# Reading a nanobody interface on Enterocin A Immunity, one mutant at a time

The target is Enterocin A Immunity, from Enterococcaceae.

Target sequence: MKDIKILKTQYQILLDNLIHYGDKSNIPQIQTIKYILNLLDSNPDMTQIKTMNESLYPPRGGLGEFYVWDDDYDKRIDLNEPIDKAKSITWEILMKD

Starting nanobody, numbered straight along the chain: QVQLVESGGGLVQAGGSLRLSCAASGFTFSKNMMWWYRQAPGKEREWVAAINSLGTLIWYADSVKGRFTISRDNAKNTVYLQMNSLKPEDTAVYYCNVKDMGAFSPSNEYWGQGTQVTVSA

Structure prediction before any mutation:
């Protein structure tokens, strides 16, 4: 299904960036995304995945506050654009009617 | 044309209770997380509570845990904040908030006009 393939791609982007740039405070998001990717590979309950996606955005910390810093402004924009897009695309797919 | 309208504020004695409501329109309410914030005079706005789209994940600020309960009724497009054991330090304007996480824009969020809660000693 096209939506499942898109979700897998975008969650893999988020996971790779969290592993490379994140710190110990991001371990819960890493674990949750790994579990989401496993569910998407088998028999996904989309309501469960929607709820797990929402758990990635607690009021403090989480993906909502995950940002990659670089002293070079242009590089900083390039590093964060795919992260911001992945957050938006996963949200749109899971939360749309 | 997102609209959030808070109600239920008022004057109450310490130890009392109030129930706030936030009526939502102009977006698909059942697909969005909802937040409550408050702002006391001379202070920055602070987060109070949050609830996910289905009402199955709930978060509270430490200052209100055990006293406040957030809930939602997706059939009525309304989010609630039940405030018990109120203290003078809970005095503030209370706002509901929704964030547009699907737009490719990091700043898209919407606020109600707020409702005043005043807790007398």
């Amino acid at each position: 299904m096209k939506d499942i393939k898109i979700l897998k791609t975008q969650y893999q982007i988020l996971l790779d960036n969290l592993i490379h740039y994140g710190d110990k405070s991001n371990i819960p998001q890493i674990q949750t995304i790994k579990y989401i990717l496993n569910l998407l590979d088998s028999n996904p309950d989309m309501t469960q995945i929607k709820t797990m996606n929402e758990s990635l955005y607690p009021p403090r910390g989480g993906l909502g506050e995950f940002y990659v810093w670089d002293d070079d402004y242009d590089k900083r924009i390039d590093l964060n654009e795919p992260i911001d897009k992945a957050k938006s695309i996963t949200w749109e797919i899971l939360m749309k009617d | 044309q997102v609209q959030l309208v808070e109600s239920g504020g008022g004057l109450v004695q310490a130890g009392g209770s109030l129930r706030l409501s936030c009526a939502a329109s102009g977006f698909t309410f059942s697909k969005n997380m909802m937040w409550w914030y408050r702002q006391a005079p001379g202070k920055e706005r602070e987060w109070v509570a949050a609830i996910n789209s289905l009402g199955t994940l709930i978060w509270y600020a430490d200052s209100v845990k055990g006293r406040f309960t957030i809930s939602r009724d997706n059939a009525k497009n309304t989010v609630y904040l039940q405030m018990n054991s109120l203290k003078p330090e809970d005095t503030a304007v209370y706002y509901c908030n929704v964030k547009d996480m699907g737009a490719f824009s990091p700043s898209n969020e919407y606020w109600g006009q707020g409702t005043q809660v005043t807790v007398s000693a």

Every structure here is computed, and so is every effect on binding, judged by how a structure prediction model scored the interface; nothing was measured.

## Pro28, Leu52 and Arg102

Is changing threonine 28 to proline, asparagine 52 to leucine and glycine 102 to arginine likely to make the binder stickier toward the target? In the starting design, the binder's Asn52 hydrogen-bonds to the target's Glu54 and packs against it. Gly102 only grazes Ser88, Trp91 and Glu92, and Thr28 has no steady contact.

No, likely much less sticky. The model finds no reliable placement for this mutant, so there are no new contacts to read. One plausible factor is that leucine's nonpolar side chain cannot hydrogen-bond to Glu54. The starting design remains the baseline.

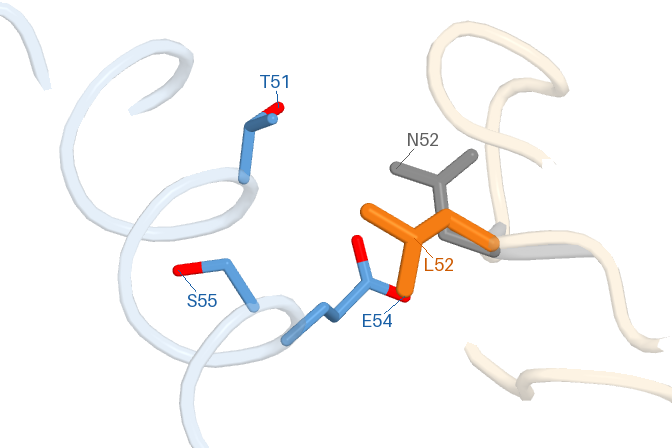
Asparagine 52 to leucine, laid onto the earlier design's pose, near the target's Thr51, Glu54 and Ser55; the old side chain is gray, the new one orange and the target blue. Dashes in these pictures mark polar contacts in a single prediction; the text follows the consensus of the predictions, so the two can differ.

## Thr53, Arg102 and Arg107

Tell me plainly whether serine 53 to threonine, glycine 102 to arginine and serine 107 to arginine helps or harms the binder's binding. Ser53 hydrogen-bonds to Glu54 through both backbone and side chain. Gly102 merely grazes the target, and Ser107 does not steadily touch it.

It helps, by prediction. Arg102 forms a salt bridge with Glu92, packs on Trp91 and Glu92, and takes over the backbone hydrogen bond to Ser88 that Ala103 had made. Thr53 keeps both hydrogen bonds and adds packing on Glu54, while Arg107 just reaches Gly64. The opposite charges of Arg102 and Glu92 probably contribute, though the three shares cannot be separated. All three substitutions join the baseline.

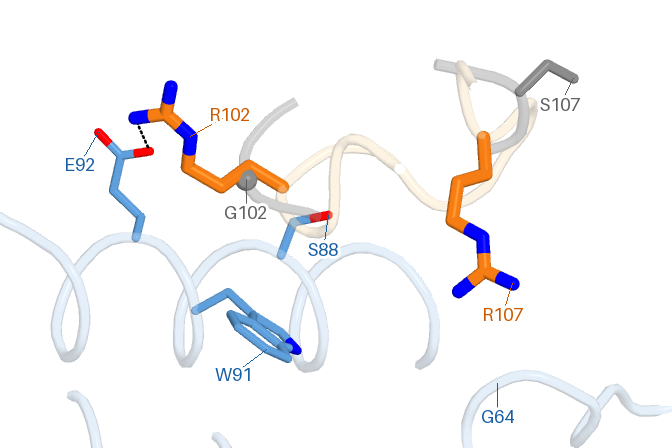
Glycine 102 to arginine and serine 107 to arginine, with the target's Gly64, Ser88, Trp91 and Glu92.

## Ser56, Ile57 and Pro105

Could you kindly advise me whether threonine 56 to serine, leucine 57 to isoleucine and serine 105 to proline weakens or strengthens the grip of this binder on the target? Leu57 packs on Thr51, Glu54 and Ser55, Ser105 packs on Asp84, and Thr56 lightly touches Thr51.

Neither; the predicted grip is essentially unchanged. Ile57 keeps Thr51 and Ser55 but drops Glu54, Pro105 only skims Asp84, and Ser56 behaves as threonine did. Arg102 loses its salt bridge and Phe104 leaves Trp91, yet Phe104 gains packing and a backbone hydrogen bond at Ser88. Perhaps these gains and losses offset. The baseline stays put.

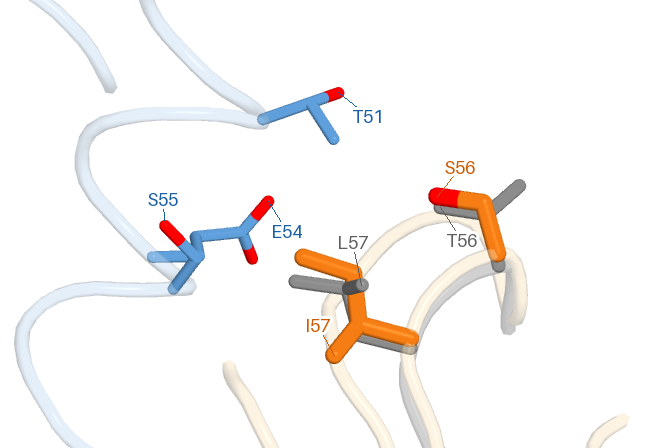
Leucine 57 to isoleucine and threonine 56 to serine, with the target's Thr51, Glu54 and Ser55.

## Ser53, Phe99 and Ser102

Is a mutant with threonine 53 to serine, lysine 99 to phenylalanine and arginine 102 to serine likely to be stickier toward the target? Thr53 holds Glu54 by two hydrogen bonds and packing. Arg102 has its salt bridge with Glu92, its packing on Trp91 and Glu92, and its backbone bond to Ser88. Lys99 has no steady contact.

No, likely far less sticky: the predicted complex loses its definition. Serine 102 has no positive charge to pair with Glu92, which may be part of the loss. Ser53 alone is a less obvious suspect, since the starting design carried it. None of these substitutions is kept.

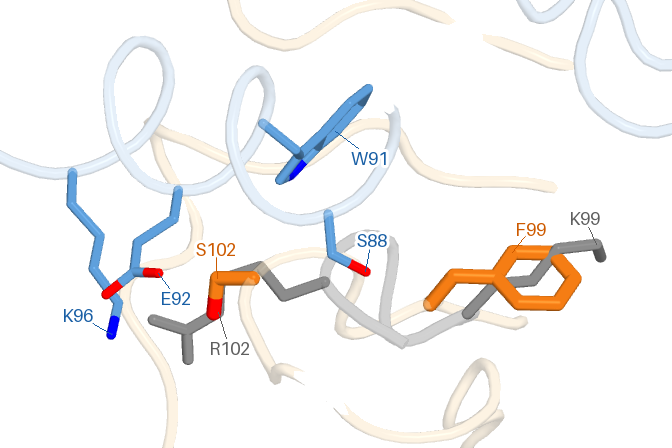
Arginine 102 to serine and lysine 99 to phenylalanine, with the target's Ser88, Trp91, Glu92 and Lys96.

## Arg52, Lys53 and Asn102

Tell me plainly whether asparagine 52 to arginine, threonine 53 to lysine and arginine 102 to asparagine helps or harms binding. Asn52 and Thr53 both hydrogen-bond to Glu54 and pack on it, while Arg102 works against Ser88, Trp91 and Glu92.

It harms binding badly, by prediction, and no dependable pose emerges. Two new positive charges close to Glu54 might look attractive, but they do not rescue the mutant. Asparagine 102, being neutral, cannot replace the salt bridge to Glu92, a likely contributor. The baseline is unchanged.

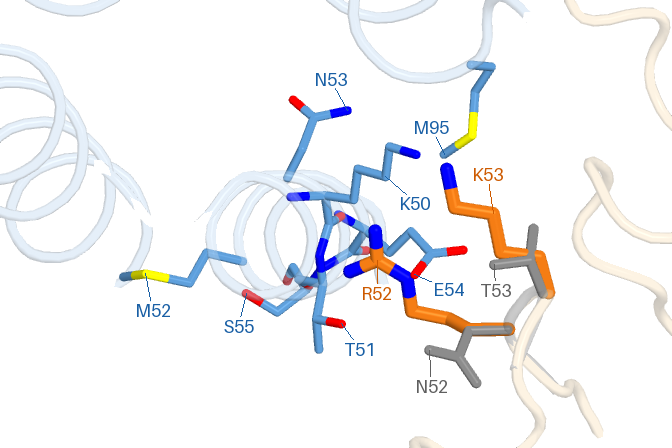
Asparagine 52 to arginine and threonine 53 to lysine, laid onto the earlier design's pose, with target residues including Lys50, Glu54 and Met95.

## Ser56 and Pro105

Could you kindly advise me whether threonine 56 to serine with serine 105 to proline weakens or strengthens the binder's grip? Thr56 only brushes Thr51, and Ser105 packs on Asp84.

Neither; the grip is predicted to stay about the same. Ser56 still brushes Thr51, and Pro105 touches Asp84 more lightly. Arg102 loses its salt bridge with Glu92, while Phe104 gains packing and a backbone hydrogen bond at Ser88, a possible balance. The earlier mutant that also carried Ile57 fared alike, which suggests that isoleucine costs little there. The baseline carries on as before.

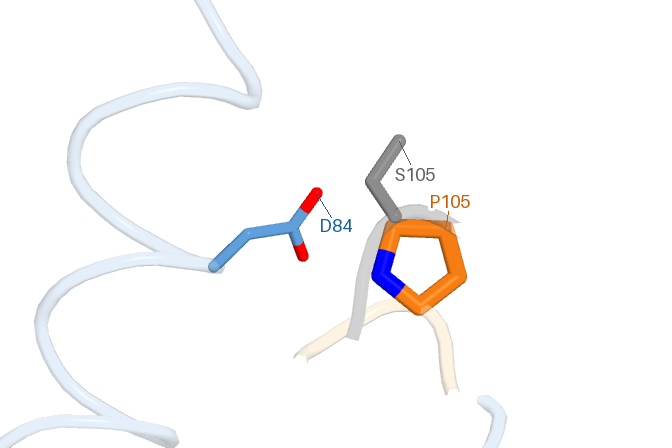
Serine 105 to proline, beside the target's Asp84.

## Tyr31, Ile54 and Val102

Is a switch of lysine 31 to tyrosine, leucine 54 to isoleucine and arginine 102 to valine likely to make the binder stickier? Lys31's side chain hydrogen-bonds to the backbone of Met95 and packs on Met95 and Asp97. Leu54 grazes Thr47 and Thr51, and Arg102 holds Ser88, Trp91 and Glu92.

No, likely less sticky. Tyr31 packs on Met95 and Lys96 and makes a backbone hydrogen bond to Trp91, but leaves Asp97. Ile54 loses its light touch, Val102 keeps only packing on Glu92, and Phe104 lets go of Tyr57, Lys87 and Trp91. Valine's lack of charge opposite Glu92 probably matters. The baseline holds.

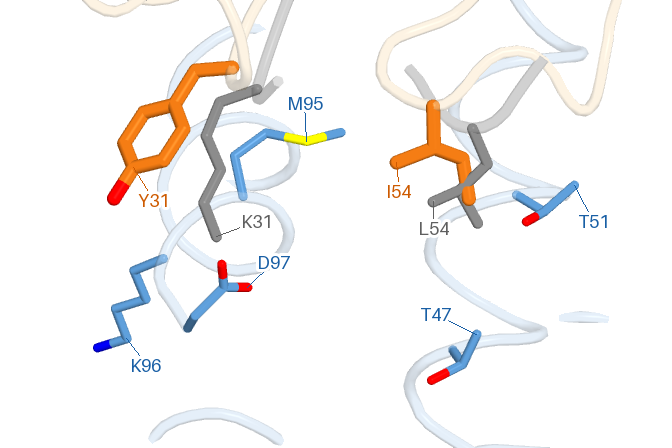
Lysine 31 to tyrosine and leucine 54 to isoleucine, with the target's Thr47, Thr51, Met95, Lys96 and Asp97.

## Ser104 and Thr108

Tell me plainly whether phenylalanine 104 to serine with asparagine 108 to threonine helps or harms binding. Phe104 packs on Tyr57, Asp84, Lys87 and Trp91, whereas Asn108 has no steady contact.

It helps, by prediction. Ser104 only skims Asp84 and Ser88, and Thr108 touches nothing steadily. Nearby, Ser105 trades packing on Asp84 for a hydrogen bond to it, and Arg102 adds packing on Met95. Those gains may compensate for the lost aromatic packing, but the contacts do not fully explain an improvement. Both substitutions enter the baseline.

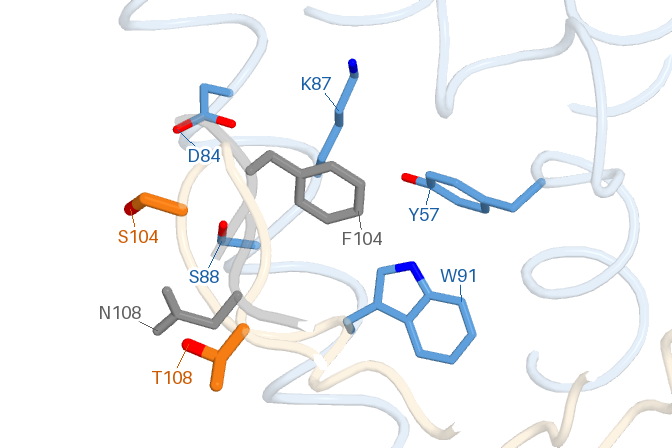
Phenylalanine 104 to serine and asparagine 108 to threonine, with the target's Tyr57, Asp84, Lys87, Ser88 and Trp91.

## Ser56, Asn103 and Phe104

Could you kindly advise me whether threonine 56 to serine, alanine 103 to asparagine and serine 104 to phenylalanine weakens or strengthens the grip? Ala103 makes a backbone hydrogen bond to Ser88; Ser104 and Thr56 have only light contacts.

Neither; the computed grip is essentially the same. Phe104 packs on Tyr57, Asp84 and Lys87 again, but Asn103 merely brushes Ser88. Arg102 loses its packing on Trp91 and Met95, and Trp47 loses Arg60. The regained aromatic packing may be paid for by these losses. Ser104 stays in the baseline.

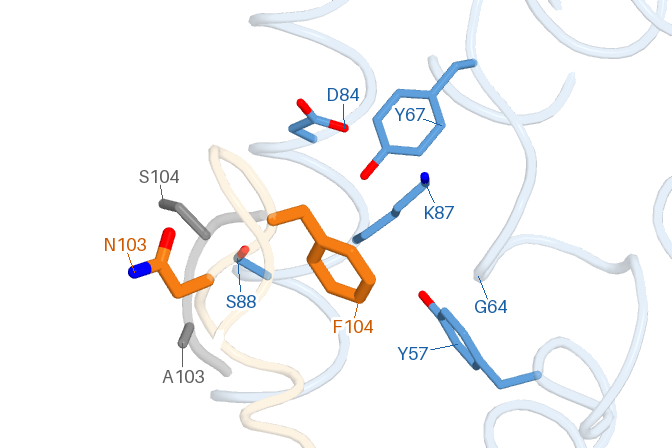
Serine 104 to phenylalanine and alanine 103 to asparagine, with target residues including Tyr57, Asp84, Lys87 and Ser88.

## Met31, Met102 and Leu107

Is replacing lysine 31 with methionine, arginine 102 with methionine and arginine 107 with leucine likely to make the binder stickier? Lys31 hydrogen-bonds to Met95's backbone and forms a salt bridge with Asp97. Arg102 packs on Trp91, Glu92 and Met95 and bonds to Ser88 through its backbone. Arg107 grazes Tyr57.

No, likely far less sticky, with no settled pose. Methionine 31 is uncharged and cannot form the salt bridge to Asp97, a probable part of the damage. The baseline is kept.

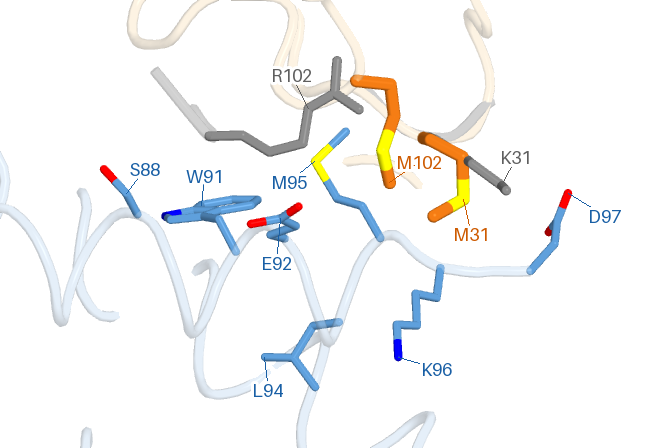
Arginine 102 to methionine and lysine 31 to methionine, laid onto the earlier design's pose, with target residues including Trp91, Glu92, Met95 and Asp97.

## Ile53 and Glu57

Tell me plainly whether threonine 53 to isoleucine with leucine 57 to glutamate helps or harms binding. Thr53 has its two hydrogen bonds and packing at Glu54; Leu57 packs on Thr51, Glu54 and Ser55.

It harms binding severely, by prediction, and the binder's position becomes uncertain. Glutamate 57 would bring a negative charge towards Glu54, so repulsion is a reasonable suspicion. Neither substitution goes forward.

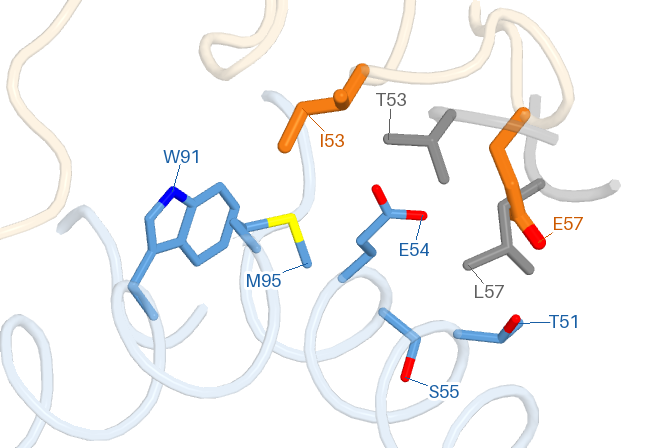
Threonine 53 to isoleucine and leucine 57 to glutamate, with the target's Thr51, Glu54, Ser55, Trp91 and Met95.

## Phe104, Pro105 and Ser106

Could you kindly advise me whether serine 104 to phenylalanine, serine 105 to proline and proline 106 to serine weakens or strengthens the grip? Ser104 grazes Asp84 and Ser88. Ser105 hydrogen-bonds to Tyr67 and Asp84, and Pro106 has no steady contact.

The trio is predicted to strengthen it. Phe104 packs on Tyr57, Asp84 and Lys87 and adds a backbone hydrogen bond to Ser88. Pro105 packs on Asp84 without Ser105's hydrogen bonds, and Ser106 stays clear of the target. The large aromatic contact may outweigh what Ser105 gave up, but no single substitution earns the credit. All three are carried forward.

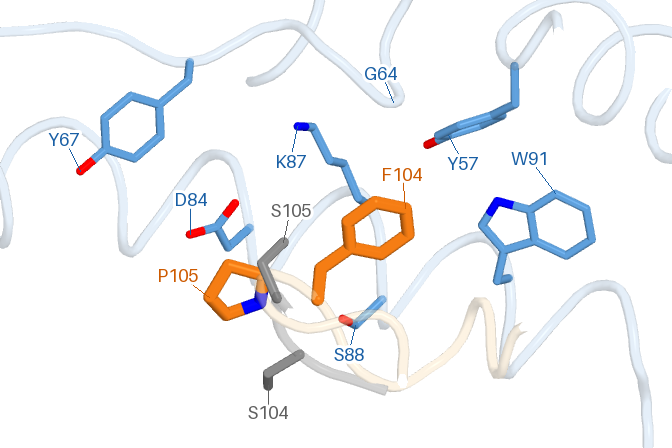
Serine 104 to phenylalanine and serine 105 to proline, with target residues including Tyr57, Tyr67, Asp84, Lys87 and Ser88.

## Leu53, Asn57 and Lys103

Is a mutant with threonine 53 to leucine, leucine 57 to asparagine and alanine 103 to lysine likely to be stickier? Thr53 hydrogen-bonds to Glu54, Leu57 packs on Thr51, Glu54 and Ser55, and Ala103 skims Ser88.

No, likely much less sticky; the modelled complex is no longer trustworthy. Leucine 53 has no polar side-chain group to hydrogen-bond to Glu54, which may contribute. The baseline survives intact.

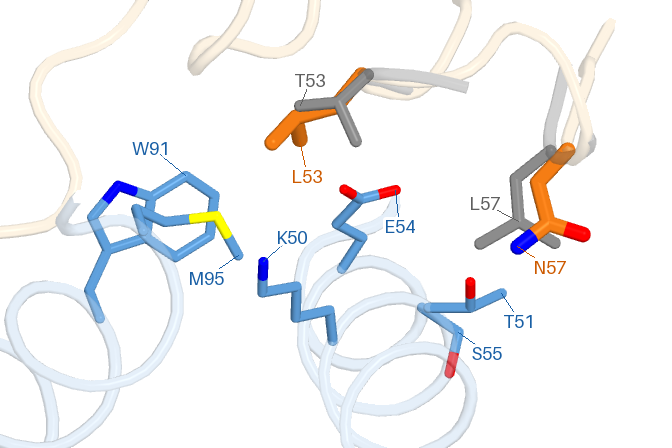
Threonine 53 to leucine and leucine 57 to asparagine, with target residues including Thr51, Glu54 and Ser55.

## Glu59, Ile102 and Thr103

Tell me plainly whether tryptophan 59 to glutamate, arginine 102 to isoleucine and alanine 103 to threonine helps or harms binding. Trp59 packs on Pro58 and Pro59, Arg102 covers Trp91, Glu92 and Met95, and Ala103 grazes Ser88.

It harms binding heavily, by prediction, leaving no clear pose. Glutamate gives up the broad aromatic surface that lay against the two prolines, a likely cost. These changes are dropped.

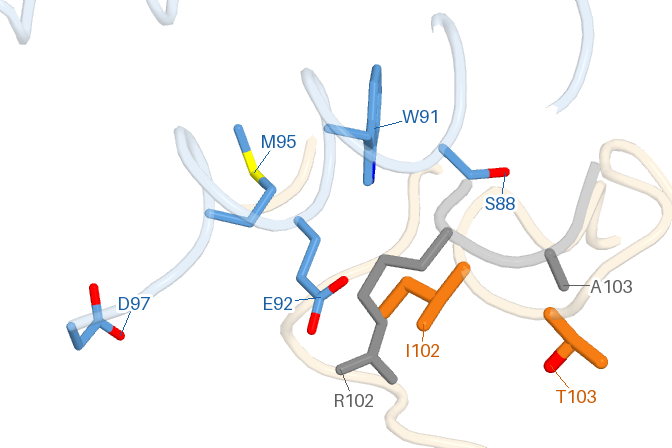
Arginine 102 to isoleucine and alanine 103 to threonine, with the target's Ser88, Trp91, Glu92, Met95 and Asp97.

## Val31, Pro53 and Thr57

Could you kindly advise me whether lysine 31 to valine, threonine 53 to proline and leucine 57 to threonine weakens or strengthens the grip? Lys31 reaches Met95 and Asp97, Thr53 holds Glu54, and Leu57 packs on Thr51, Glu54 and Ser55.

It weakens the predicted grip greatly, and the pose dissolves. Valine's missing charge opposite Asp97 is one probable factor among three. The baseline is untouched.

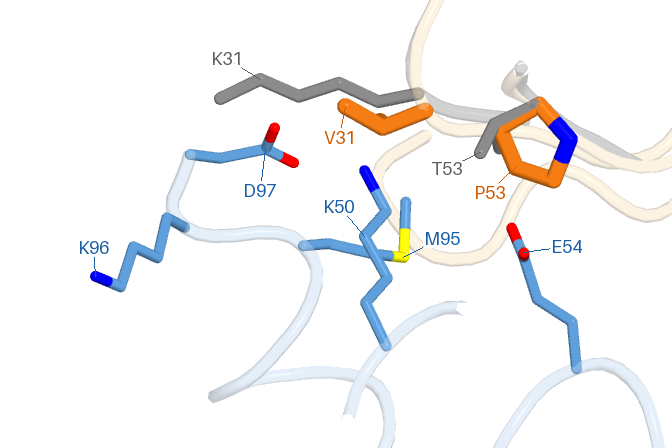
Lysine 31 to valine and threonine 53 to proline, laid onto the earlier design's pose, with the target's Lys50, Glu54, Met95, Lys96 and Asp97.

## Asn57, Tyr59 and Arg105

Is changing leucine 57 to asparagine, tryptophan 59 to tyrosine and proline 105 to arginine likely to make the binder stickier? Leu57 packs on Thr51, Glu54 and Ser55, Trp59 on Pro58 and Pro59, and Pro105 on Asp84.

No, likely far less sticky, again without a credible pose. Tyrosine is still aromatic and arginine is opposite in charge to Asp84, so the old contacts do not show which change does the damage. The baseline remains.

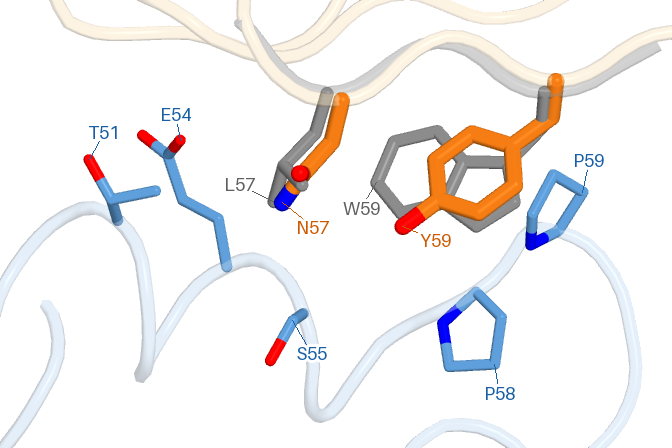
Tryptophan 59 to tyrosine and leucine 57 to asparagine, with the target's Thr51, Glu54, Ser55, Pro58 and Pro59.

## Gln31 and Leu102

Tell me plainly whether lysine 31 to glutamine with arginine 102 to leucine helps or harms binding. Lys31 bonds to Met95's backbone and pairs with Asp97. Arg102 packs on Trp91, Glu92 and Met95, with a backbone bond to Ser88.

It harms binding by a large margin, by prediction. Here some contacts can still be read: Gln31 only packs on Met95, and Leu102 only on Trp91 and Glu92. Phe104 also loses its backbone bond to Ser88. Removing two positive charges beside Asp97 and Glu92 likely hurts. Neither change is adopted.

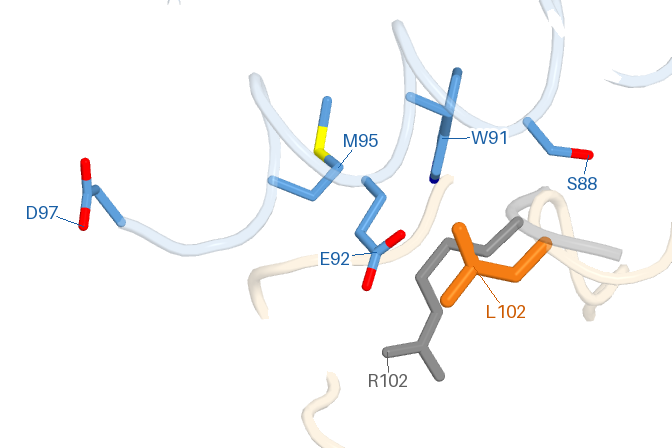
Arginine 102 to leucine, with the target's Ser88, Trp91, Glu92, Met95 and Asp97.

## Leu31, Gln50 and Met57

Could you kindly advise me whether lysine 31 to leucine, alanine 50 to glutamine and leucine 57 to methionine weakens or strengthens the grip? Lys31 engages Met95 and Asp97, Ala50 brushes Pro59, and Leu57 packs on Thr51, Glu54 and Ser55.

It weakens the grip greatly, by prediction, with no firm placement. Leucine 31 cannot pair with Asp97, which may well matter; the effects of Gln50 and Met57 remain unseparated. The baseline stands.

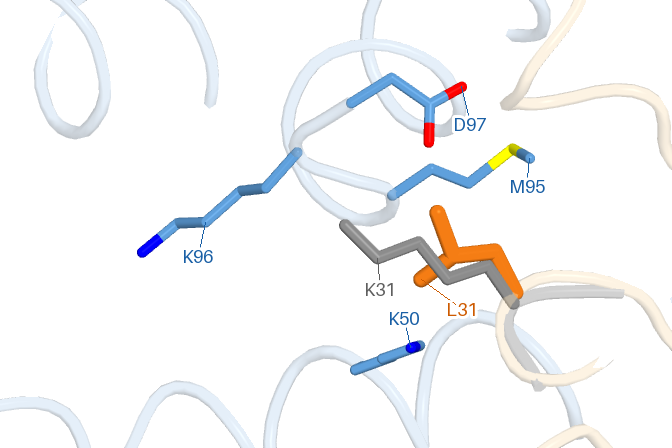
Lysine 31 to leucine, laid onto the earlier design's pose, with the target's Lys50, Met95, Lys96 and Asp97.

## Trp33, Arg101 and Ser103

Is replacing methionine 33 with tryptophan, methionine 101 with arginine and alanine 103 with serine likely to make the binder stickier? Met33 packs on Glu54 and Trp91, Met101 on Tyr57 and Trp91, and Ala103 grazes Ser88.

No, likely much less sticky, and the model cannot place the binder with confidence. Arg101 puts a charge where a nonpolar side chain met two aromatic residues, perhaps an uncomfortable exchange. The baseline is not replaced.

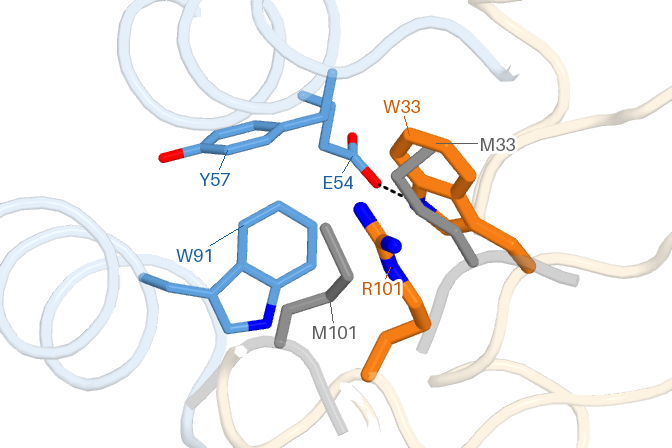
Methionine 101 to arginine and methionine 33 to tryptophan, with the target's Glu54, Tyr57 and Trp91.

## The design that comes out on top

The overall best is the mutant that brought in Phe104, Pro105 and Ser106. It is predicted to bind far better than the starting design, from which it differs by Thr53, Arg102, Pro105, Ser106, Arg107 and Thr108; position 104 is phenylalanine again, as at the start.

Final sequence: QVQLVESGGGLVQAGGSLRLSCAASGFTFSKNMMWWYRQAPGKEREWVAAINTLGTLIWYADSVKGRFTISRDNAKNTVYLQMNSLKPEDTAVYYCNVKDMRAFPSRTEYWGQGTQVTVSA

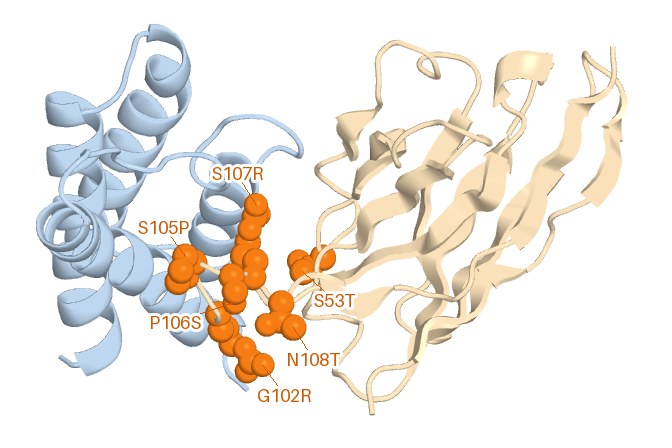
The whole final complex, with the target pale blue, the binder pale orange and the side chains that differ from the start shown as orange spheres.

## What this target wants from a binder

The predictions favor positive charge at two places. Lys31 meets Met95 and Asp97, and Arg102 meets Ser88, Trp91, Glu92 and Met95. Every mutant that replaces either one fares worse, usually by a lot, but always in company, so neither residue's share is known.

Around Glu54, they favor the small polar pair Asn52 and Thr53, which hydrogen-bond to it. Nonpolar or positively charged replacements appear only in mutants that fail. Beside them, Leu57 suits a nonpolar role; isoleucine is tolerated in one mutant, while polar or acidic replacements occur only in losing combinations.

Trp59 offers aromatic surface to Pro58 and Pro59, and Met33 and Met101 offer nonpolar contact to Trp91. Keeping all three is the cautious choice, although their replacements were never tried alone.

Positions 104 and 105 depend on their neighbors. Serine 104 accompanies one gain and phenylalanine 104 another, so judge that stretch as a unit. The best version pairs Phe104, on Tyr57, Asp84 and Lys87, with Pro105 on Asp84.

Above all, avoid stripping the positive charges facing Asp97 and Glu92, or adding negative charge near Glu54.